The target was a bacterial DUF433 domain-containing protein: MVTTGSGSELIVRKPRVQGGEPVIRGTRVPVRSIVIATQEYDGDLARVAHAFTIDEAAVRAALAYYERHTADIDRSIWEHEQAALS

The starting binder was a nanobody, numbered here sequentially along its chain: QVQLQESGGGLVQAGGSLRLSCAASGHTSSIYAMGWFRQAPGKEREFVGAINRILGSTSYADSVKDRFTISRDNAKNTVYLEMNNLKPEDTAVYYCAASKSLVVKYMRESNVAYWGQGTQVTVSS

Here is the predicted structure of the unmutated complex.
């Protein structure tokens, strides 16, 4: 018997954490940052996990979240980049 | 600086099966989605299907869903298209395509970064 459980709970939104953007549960690490780092590390998920001190399972959960919420996360990336330029 | 090489095309009888391969070489680490498009004579090139190389998720065109399967071998930087129950309408040049997008369902001609040269598939009745 296989219990499916908590994968979707790994990505949460809390109003006081990162302006409410989706983060890895128990951290302030946004899905946006995982997406960027996955590209920077050329898909090496172990390096991404190590850089943020999270499990690879959390990295995969963030990337799966991104596939389901692509427009939302892309907008977050764009907004973060615009704020850095101002 | 990424090259895509298709193989496995040929002539097959209707109802038969064929497996295409696409081997990627060069700087492939930033290629997250790979897949297939096809172009029949006199028609526009159309999406067939694609796979996310990191997550293993797939997306297929409705016309080939349930008959075609895409798989990957990341150790060989290779993606496969298994085509079953082939019909004369599947006759086309099949092109391997690669994208830097992390999202396979958005694979479109406009966001393909690299194309293969194409391999002919001919399905006879």
């Amino acid at each position: 018997m296989v219990t499916t459980g908590s994968g979707s709970e790994l990505i949460v939104r809390k109003p006081r954490v990162q302006g409410g953007e989706p983060v890895i549960r128990g951290t302030r690490v946004p899905v946006r940052s995982i997406v960027i780092a996955t590209q920077e590390y050329d898909g090496d998920l172990a390096r991404v996990a190590h850089a943020f001190t999270i499990d690879e399972a959390a990295v995969r959960a963030a990337l799966a979240y991104y596939e389901r919420h692509t427009a939302d996360i892309d907008r977050s990336i764009w907004e973060h980049e615009q704020a850095a330029l101002s | 600086q990424v090259q895509l090489q298709e193989s496995g095309g040929g002539l097959v009888q209707a109802g038969g099966s064929l497996r295409l391969s696409c081997a990627a070489s060069g700087h492939t680490s930033s290629i997250y989605a790979m897949g297939w498009f096809r172009q029949a004579p006199g028609k526009e090139r159309e999406f067939v299907g694609a796979i996310n190389r990191i997550l293993g998720s797939t997306s297929y065109a409705d016309s080939v869903k349930d008959r075609f399967t895409i798989s990957r071998d990341n150790a060989k930087n290779t993606v496969y298209l298994e085509m079953n129950n082939l019909k004369p309408e599947d006759t086309a040049v099949y092109y391997c395509a690669a994208s830097k997008s992390l999202v396979v369902k958005y694979m479109r001609e406009s966001n393909v970064a690299y194309w293969g040269q194409g391999t002919q598939v001919t399905v006879s009745s």

Every structure and every effect on binding described here came from computation rather than experiment.

The first variant combined the binder edits Y32L in CDR1 and V103L in CDR3. Y32 had rested against the target's G43, and V103 against its Y66, E67 and T70. The variant was predicted to perform on par with the starting nanobody, which remained the working design. L32 met target Q39 instead, and L103 kept Y66 and T70 but left E67. Other contacts came and went, so gains and losses may have cancelled.

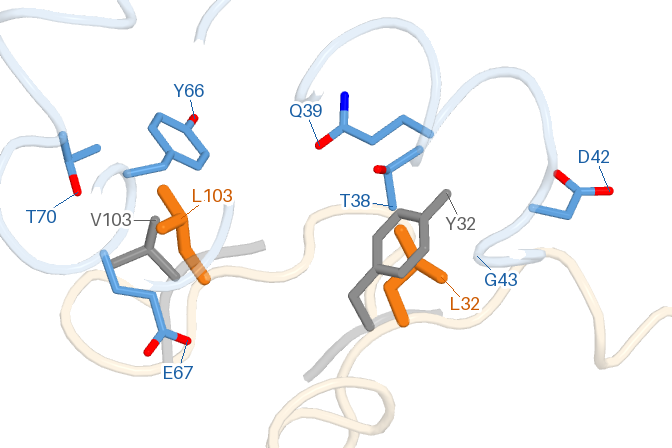
Y32L and V103L near target Q39, G43, Y66 and T70, with old side chains gray, new ones orange and target residues blue. In every panel, a dashed line is a polar contact in that particular model; the discussion ignores those that don't recur across predictions.

Now consider L55W with L102N. L55, in CDR2, had lain against the target's helical residues L63, A64 and E67, and L102, in CDR3, against its T38, Q39 and Y66. The pair greatly worsened predicted binding and was dropped. The variant could not be placed reliably on the target. Tryptophan may have crowded the helix, or the polar asparagine may have replaced leucine poorly.

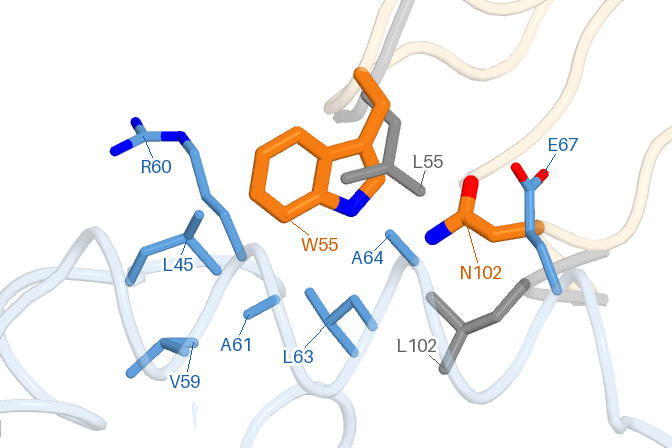
L55W and L102N laid onto the earlier pose, with target R60, L63, A64 and E67.

L102R and Y106D put charges into CDR3, where L102 had touched target T38, Q39 and Y66, and Y106 had touched target T70. Computed affinity declined relative to the working design, which stayed in place. No dependable structure emerged, but partly burying either charge could have been costly.

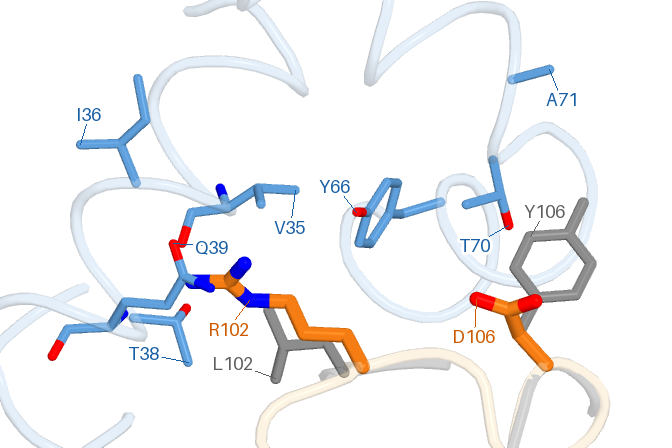
L102R and Y106D laid onto the earlier pose, near target T38, Q39, Y66 and T70.

Next came L55D with L102V, replacing the leucine beside target L63, A64 and E67 and the one beside target T38, Q39 and Y66. Binding dropped sharply, per the model, and neither edit was kept. The pose was uncertain. Aspartate may have been repelled by E67, and valine may have been too short to cover the same surface.

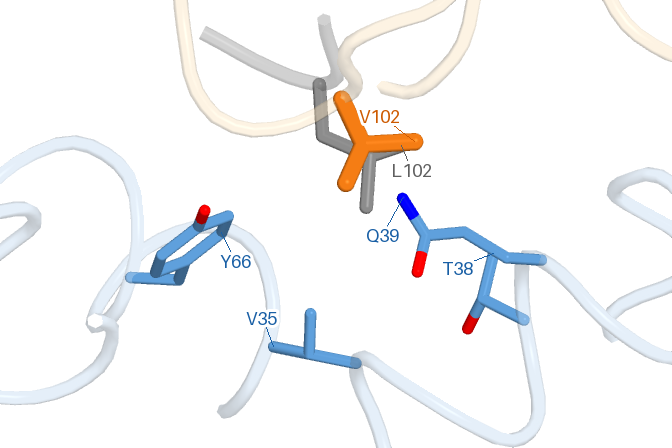
L102V laid onto the earlier pose, among target V35, T38, Q39 and Y66.

I54W and K105F introduced aromatic rings. I54 had only grazed target L45 and L63, while K105 had hydrogen-bonded to the backbone of target E67. Relative to the working design, the pair greatly weakened the predicted association and was set aside. With no trustworthy pose, we could only suspect tryptophan's bulk or phenylalanine's inability to donate that hydrogen bond.

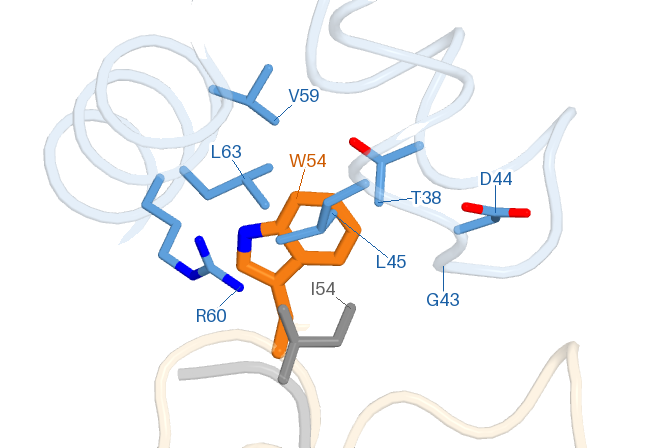
I54W laid onto the earlier pose, near target L45, V59, R60 and L63.

I54L and S57K both fell in CDR2, where I54 had brushed target L45 and L63 and S57 had hydrogen-bonded to target E67. The computed verdict was a severely impaired binder, and the working design stood. The variant found no convincing placement. Lysine can pair with glutamate, but it may have been too long for a site that serine already reached; the change of branching at 54 could also have mattered.

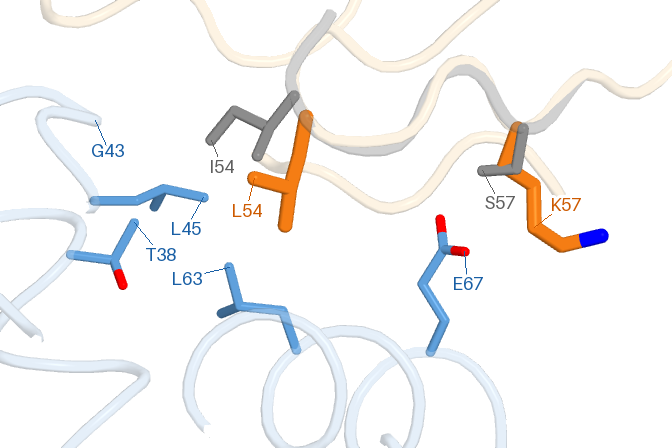
I54L and S57K laid onto the earlier pose, with target L45, L63 and E67.

Y32F removed just the hydroxyl from the binder ring that rested on target G43. Against the target, this variant was predicted to perform better, and it became the working design. F32 kept G43 and also reached target Q39 and D42. Without a hydroxyl to accommodate, the ring probably settled more closely against this stretch of helix and loop.

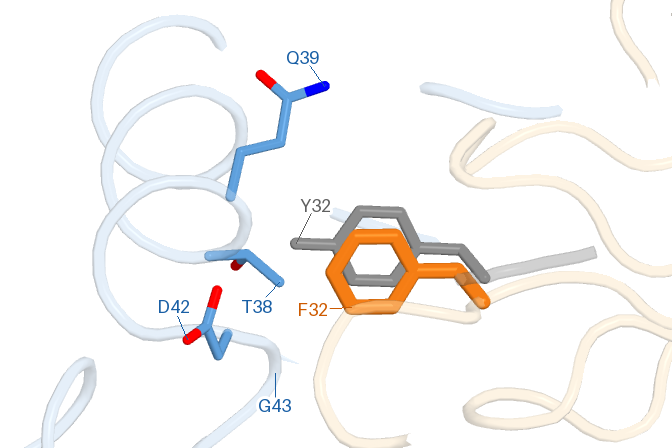
Y32F beside target T38, Q39, D42 and G43.

Consider next L102Q, which put an amide in place of the leucine touching target T38, Q39 and Y66. It made predicted binding far worse and was discarded. There was no reliable pose to inspect. With the rest of CDR3 unchanged, glutamine apparently could not make up for leucine's nonpolar packing.

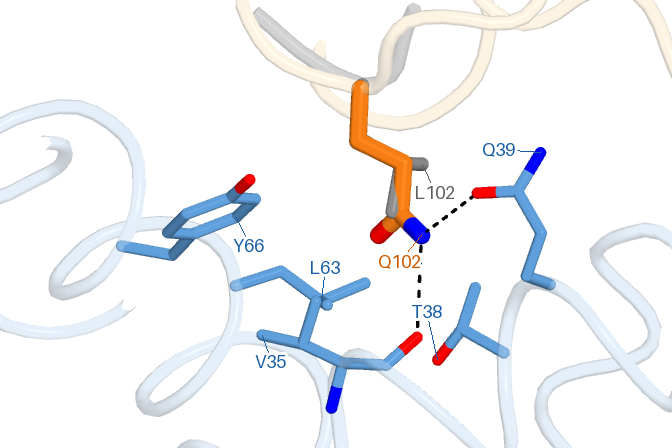
L102Q among target V35, T38, Q39, L63 and Y66.

V103P and Y106R changed residues that, in the working design, leaned on target Y66 and T70, respectively. In silico, affinity declined steeply, so both edits were left behind. The complex could not be modelled with confidence. Proline may have distorted the binder's loop, or arginine may have fitted poorly where a ring had been.

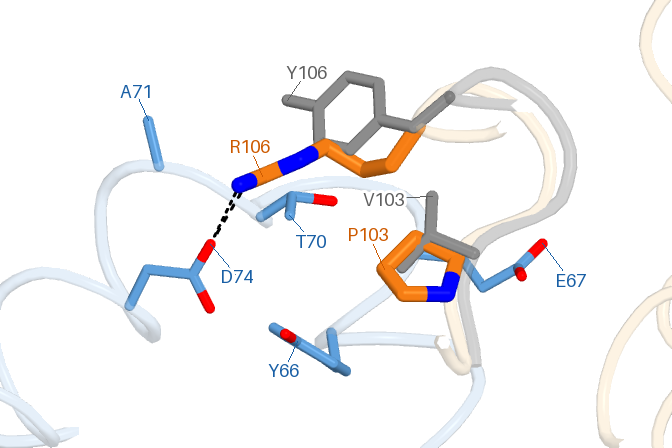
V103P and Y106R near target Y66, E67, T70 and D74.

Then came S29N with V104L. S29 had sat against target D42, and V104 had scarcely reached target E67. Binding rose, per the model, and both edits joined Y32F in the working design. N29 only skimmed target D42 and G43, while the backbone of L104 hydrogen-bonded to E67. Binder I54, L102 and K105 gained packing with target L63, V35 and T70, respectively, although contacts with target L45 and R60 and the K105 hydrogen bond were lost. The interface seemed to have resettled favorably, but neither edit could be credited alone.

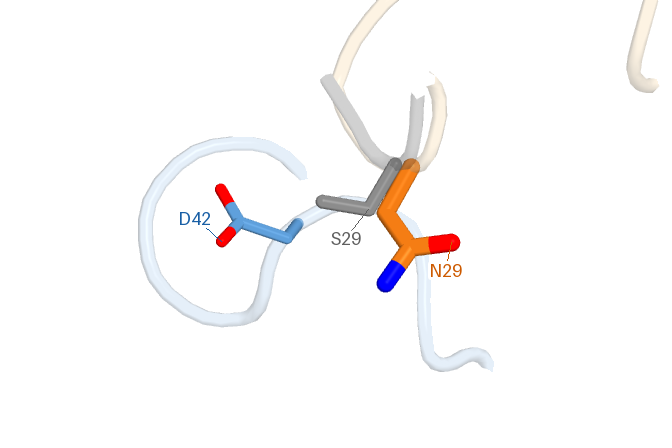
S29N beside target D42.

N29Y put a large ring where the binder's asparagine had lightly touched target D42 and G43. Relative to the working design, it greatly weakened the modelled association and was rejected. Y29 lay against D42 and binder I54 regained target L45, while binder Y106 lost its packing with target D74. Those modest shifts did not explain so large a loss.

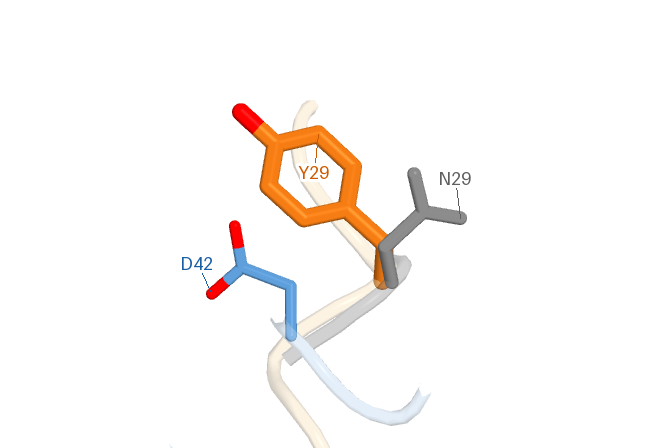
N29Y beside target D42.

F32S took away the binder ring that had spanned target Q39, D42 and G43. The predicted verdict was a much poorer binder, so F32 stayed. No pose could be trusted, but serine was presumably too small and polar to cover that patch.

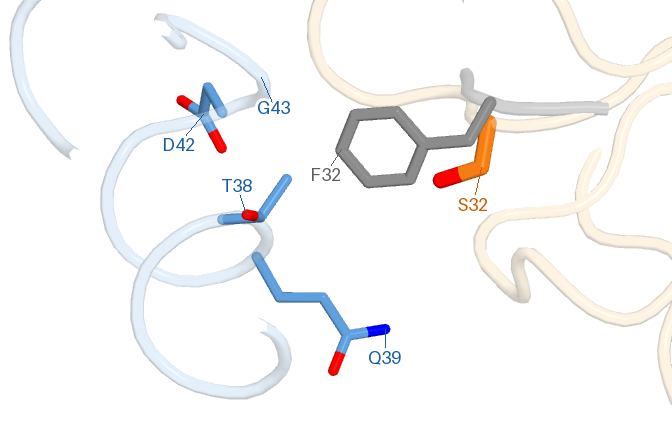
F32S laid onto the earlier pose, with target T38, Q39, D42 and G43.

N52M and S57L replaced CDR2 side chains that had each hydrogen-bonded to target E67. The variant was predicted to perform far worse than the working design and went no further. Its placement was unresolved. Surrounding a carboxylate with nonpolar groups in place of hydrogen-bond donors was a likely cause, though the edits could not be separated here.

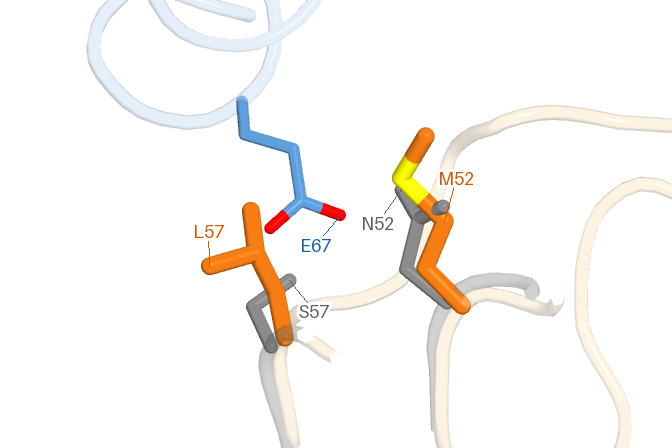
N52M and S57L laid onto the earlier pose, around target E67.

Take R53L together with Y106H. R53 had made no lasting contact with the target, whereas Y106 had touched target T70 and D74 and hydrogen-bonded to the latter. The pair improved predicted binding and was carried into the working design. L53 likewise had no steady partner, and H106 kept the T70 contact and the D74 bond. At target E67, binder L104 gained packing, L55 lost it, and K105 recovered its bond to the backbone. The smaller ring may have let CDR3 settle closer, though an indirect effect of R53L was also possible.

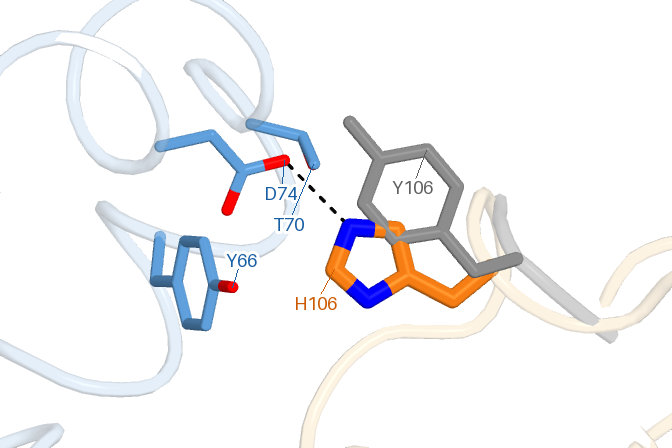
Y106H near target Y66, T70 and D74.

F32Y and L102I were both conservative edits. F32 had been touching target D42 and G43, and L102 target V35, T38, Q39 and Y66. Computed affinity fell far below that of the working design, which was retained. No clear pose emerged. Restoring the hydroxyl undid an earlier gain, and isoleucine's branch near the backbone may have added a mismatch in shape.

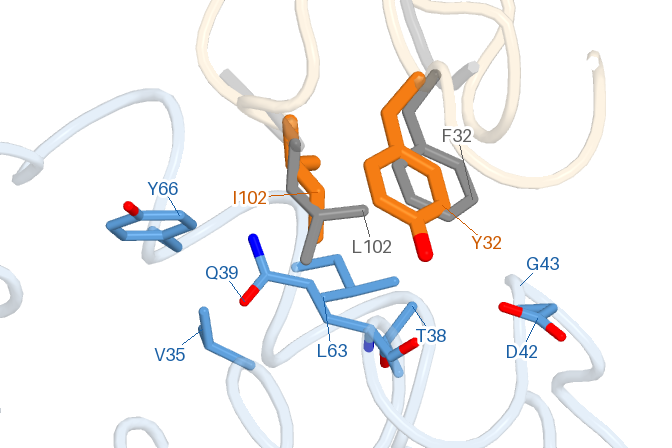
F32Y and L102I with target V35, T38, Q39, D42, G43 and Y66.

L104H changed the binder leucine that lay against target E67 and hydrogen-bonded to it through its own backbone. Binding dropped in the model, and leucine stayed. H104 also hydrogen-bonded to E67, and CDR2 gained contacts with target L45, R60 and E67. However, binder K105 left target T70, and binder H106 lost its bond to target D74. Those CDR3 losses plausibly outweighed the gains.

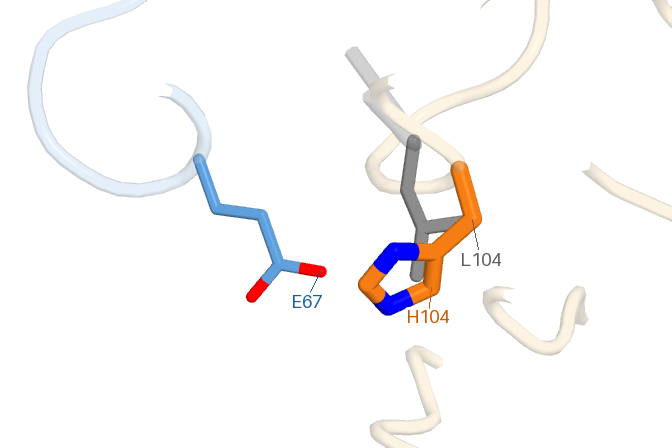
L104H beside target E67.

N52L exchanged the binder asparagine that hydrogen-bonded to target E67 for a nonpolar residue of similar size. Relative to the working design, it sharply weakened the predicted association and was not adopted. Although the structure was uncertain, this single edit suggested that position 52 depended on its polar amide, and that filling the space was not enough.

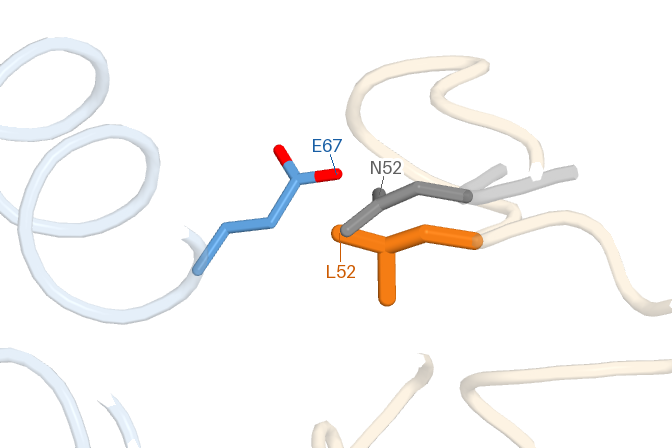
N52L beside target E67.

K105Y replaced the binder lysine that touched target T70 and hydrogen-bonded to the backbone of target E67. The computed verdict was an impaired binder, so lysine remained. Y105 preserved the T70 contact but not the hydrogen bond, probably because a rigid ring could not aim its donor as the flexible lysine had.

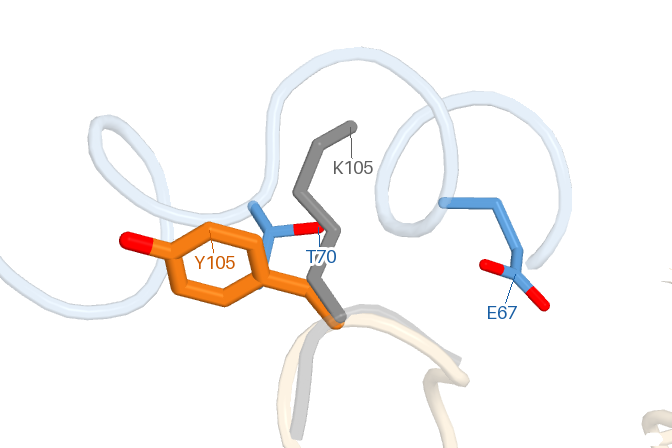
K105Y near target E67 and T70.

L102Q and V103S made adjacent CDR3 positions polar. L102 had nestled among target V35, T38, Q39 and Y66, and V103 against target Y66, E67 and T70. The variant was predicted to perform on par with the working design, which stayed as it was. Q102 lay against V35, T38 and Y66, and hydrogen-bonded to Q39 and the V35 backbone. S103 touched Y66 and hydrogen-bonded to T70, while binder F32 gained target T38. Recall that L102Q alone had fared far worse. Serine may have given glutamine room to satisfy its amide, but the working design had also changed in between, so V103S could not take sole credit.

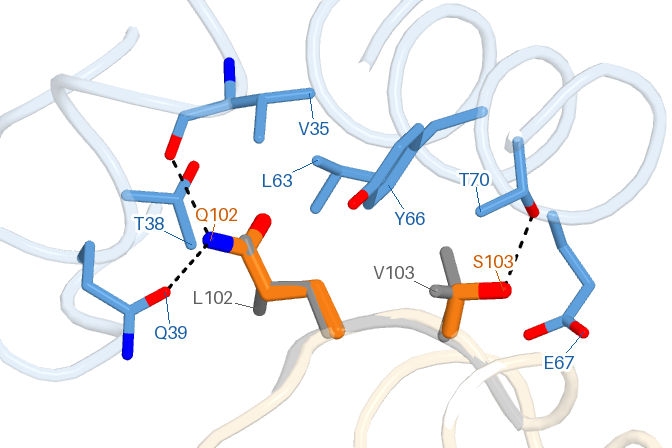
L102Q and V103S among target V35, T38, Q39, Y66 and T70.

The best design overall therefore carried S29N, Y32F, R53L, V104L and Y106H. It was predicted to bind far better than the starting nanobody, with a confidently modelled interface.

Its sequence was: QVQLQESGGGLVQAGGSLRLSCAASGHTNSIFAMGWFRQAPGKEREFVGAINLILGSTSYADSVKDRFTISRDNAKNTVYLEMNNLKPEDTAVYYCAASKSLVLKHMRESNVAYWGQGTQVTVSS

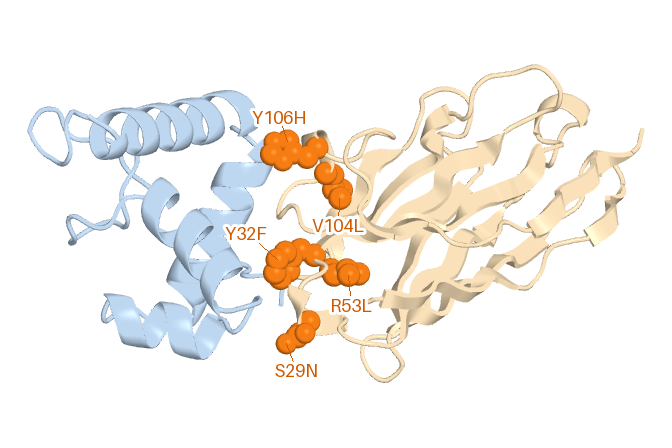
The whole final complex, with the target pale blue, the binder pale orange and the side chains that differ from the start as orange spheres.

So what did this target want from a binder? The predictions favored hydrogen-bond partners around target E67: the binder's N52, the backbone of L104, and K105 reaching to the glutamate's backbone. Nearby, they favored keeping the binder's medium-sized nonpolar I54 and L55 over target L63, with L55 also covering A64. Binder S57 was best left alone, although it, like I54 and L55, was only ever changed alongside another edit.

Against the target loop at D42 and G43, the predictions favored phenylalanine at binder position 32. In CDR3, they favored L102 against target V35, T38, Q39 and Y66, with V103 beside it against Y66, E67 and T70. Glutamine and serine together were a comparable alternative when both found hydrogen bonds. At binder position 106, the favored design had a histidine ring that could both touch target T70 and bond to D74.

The predictions argued against leucine at binder position 52, serine at 32, tyrosine at 29 or 105, and histidine at 104. Less directly, paired edits warned against tryptophan at 54 or 55, new charges at 55, 57, 102 or 106, and proline at 103. Above all, they favored side chains that fitted closely and polar groups that had partners, each judged in the company of its neighbors.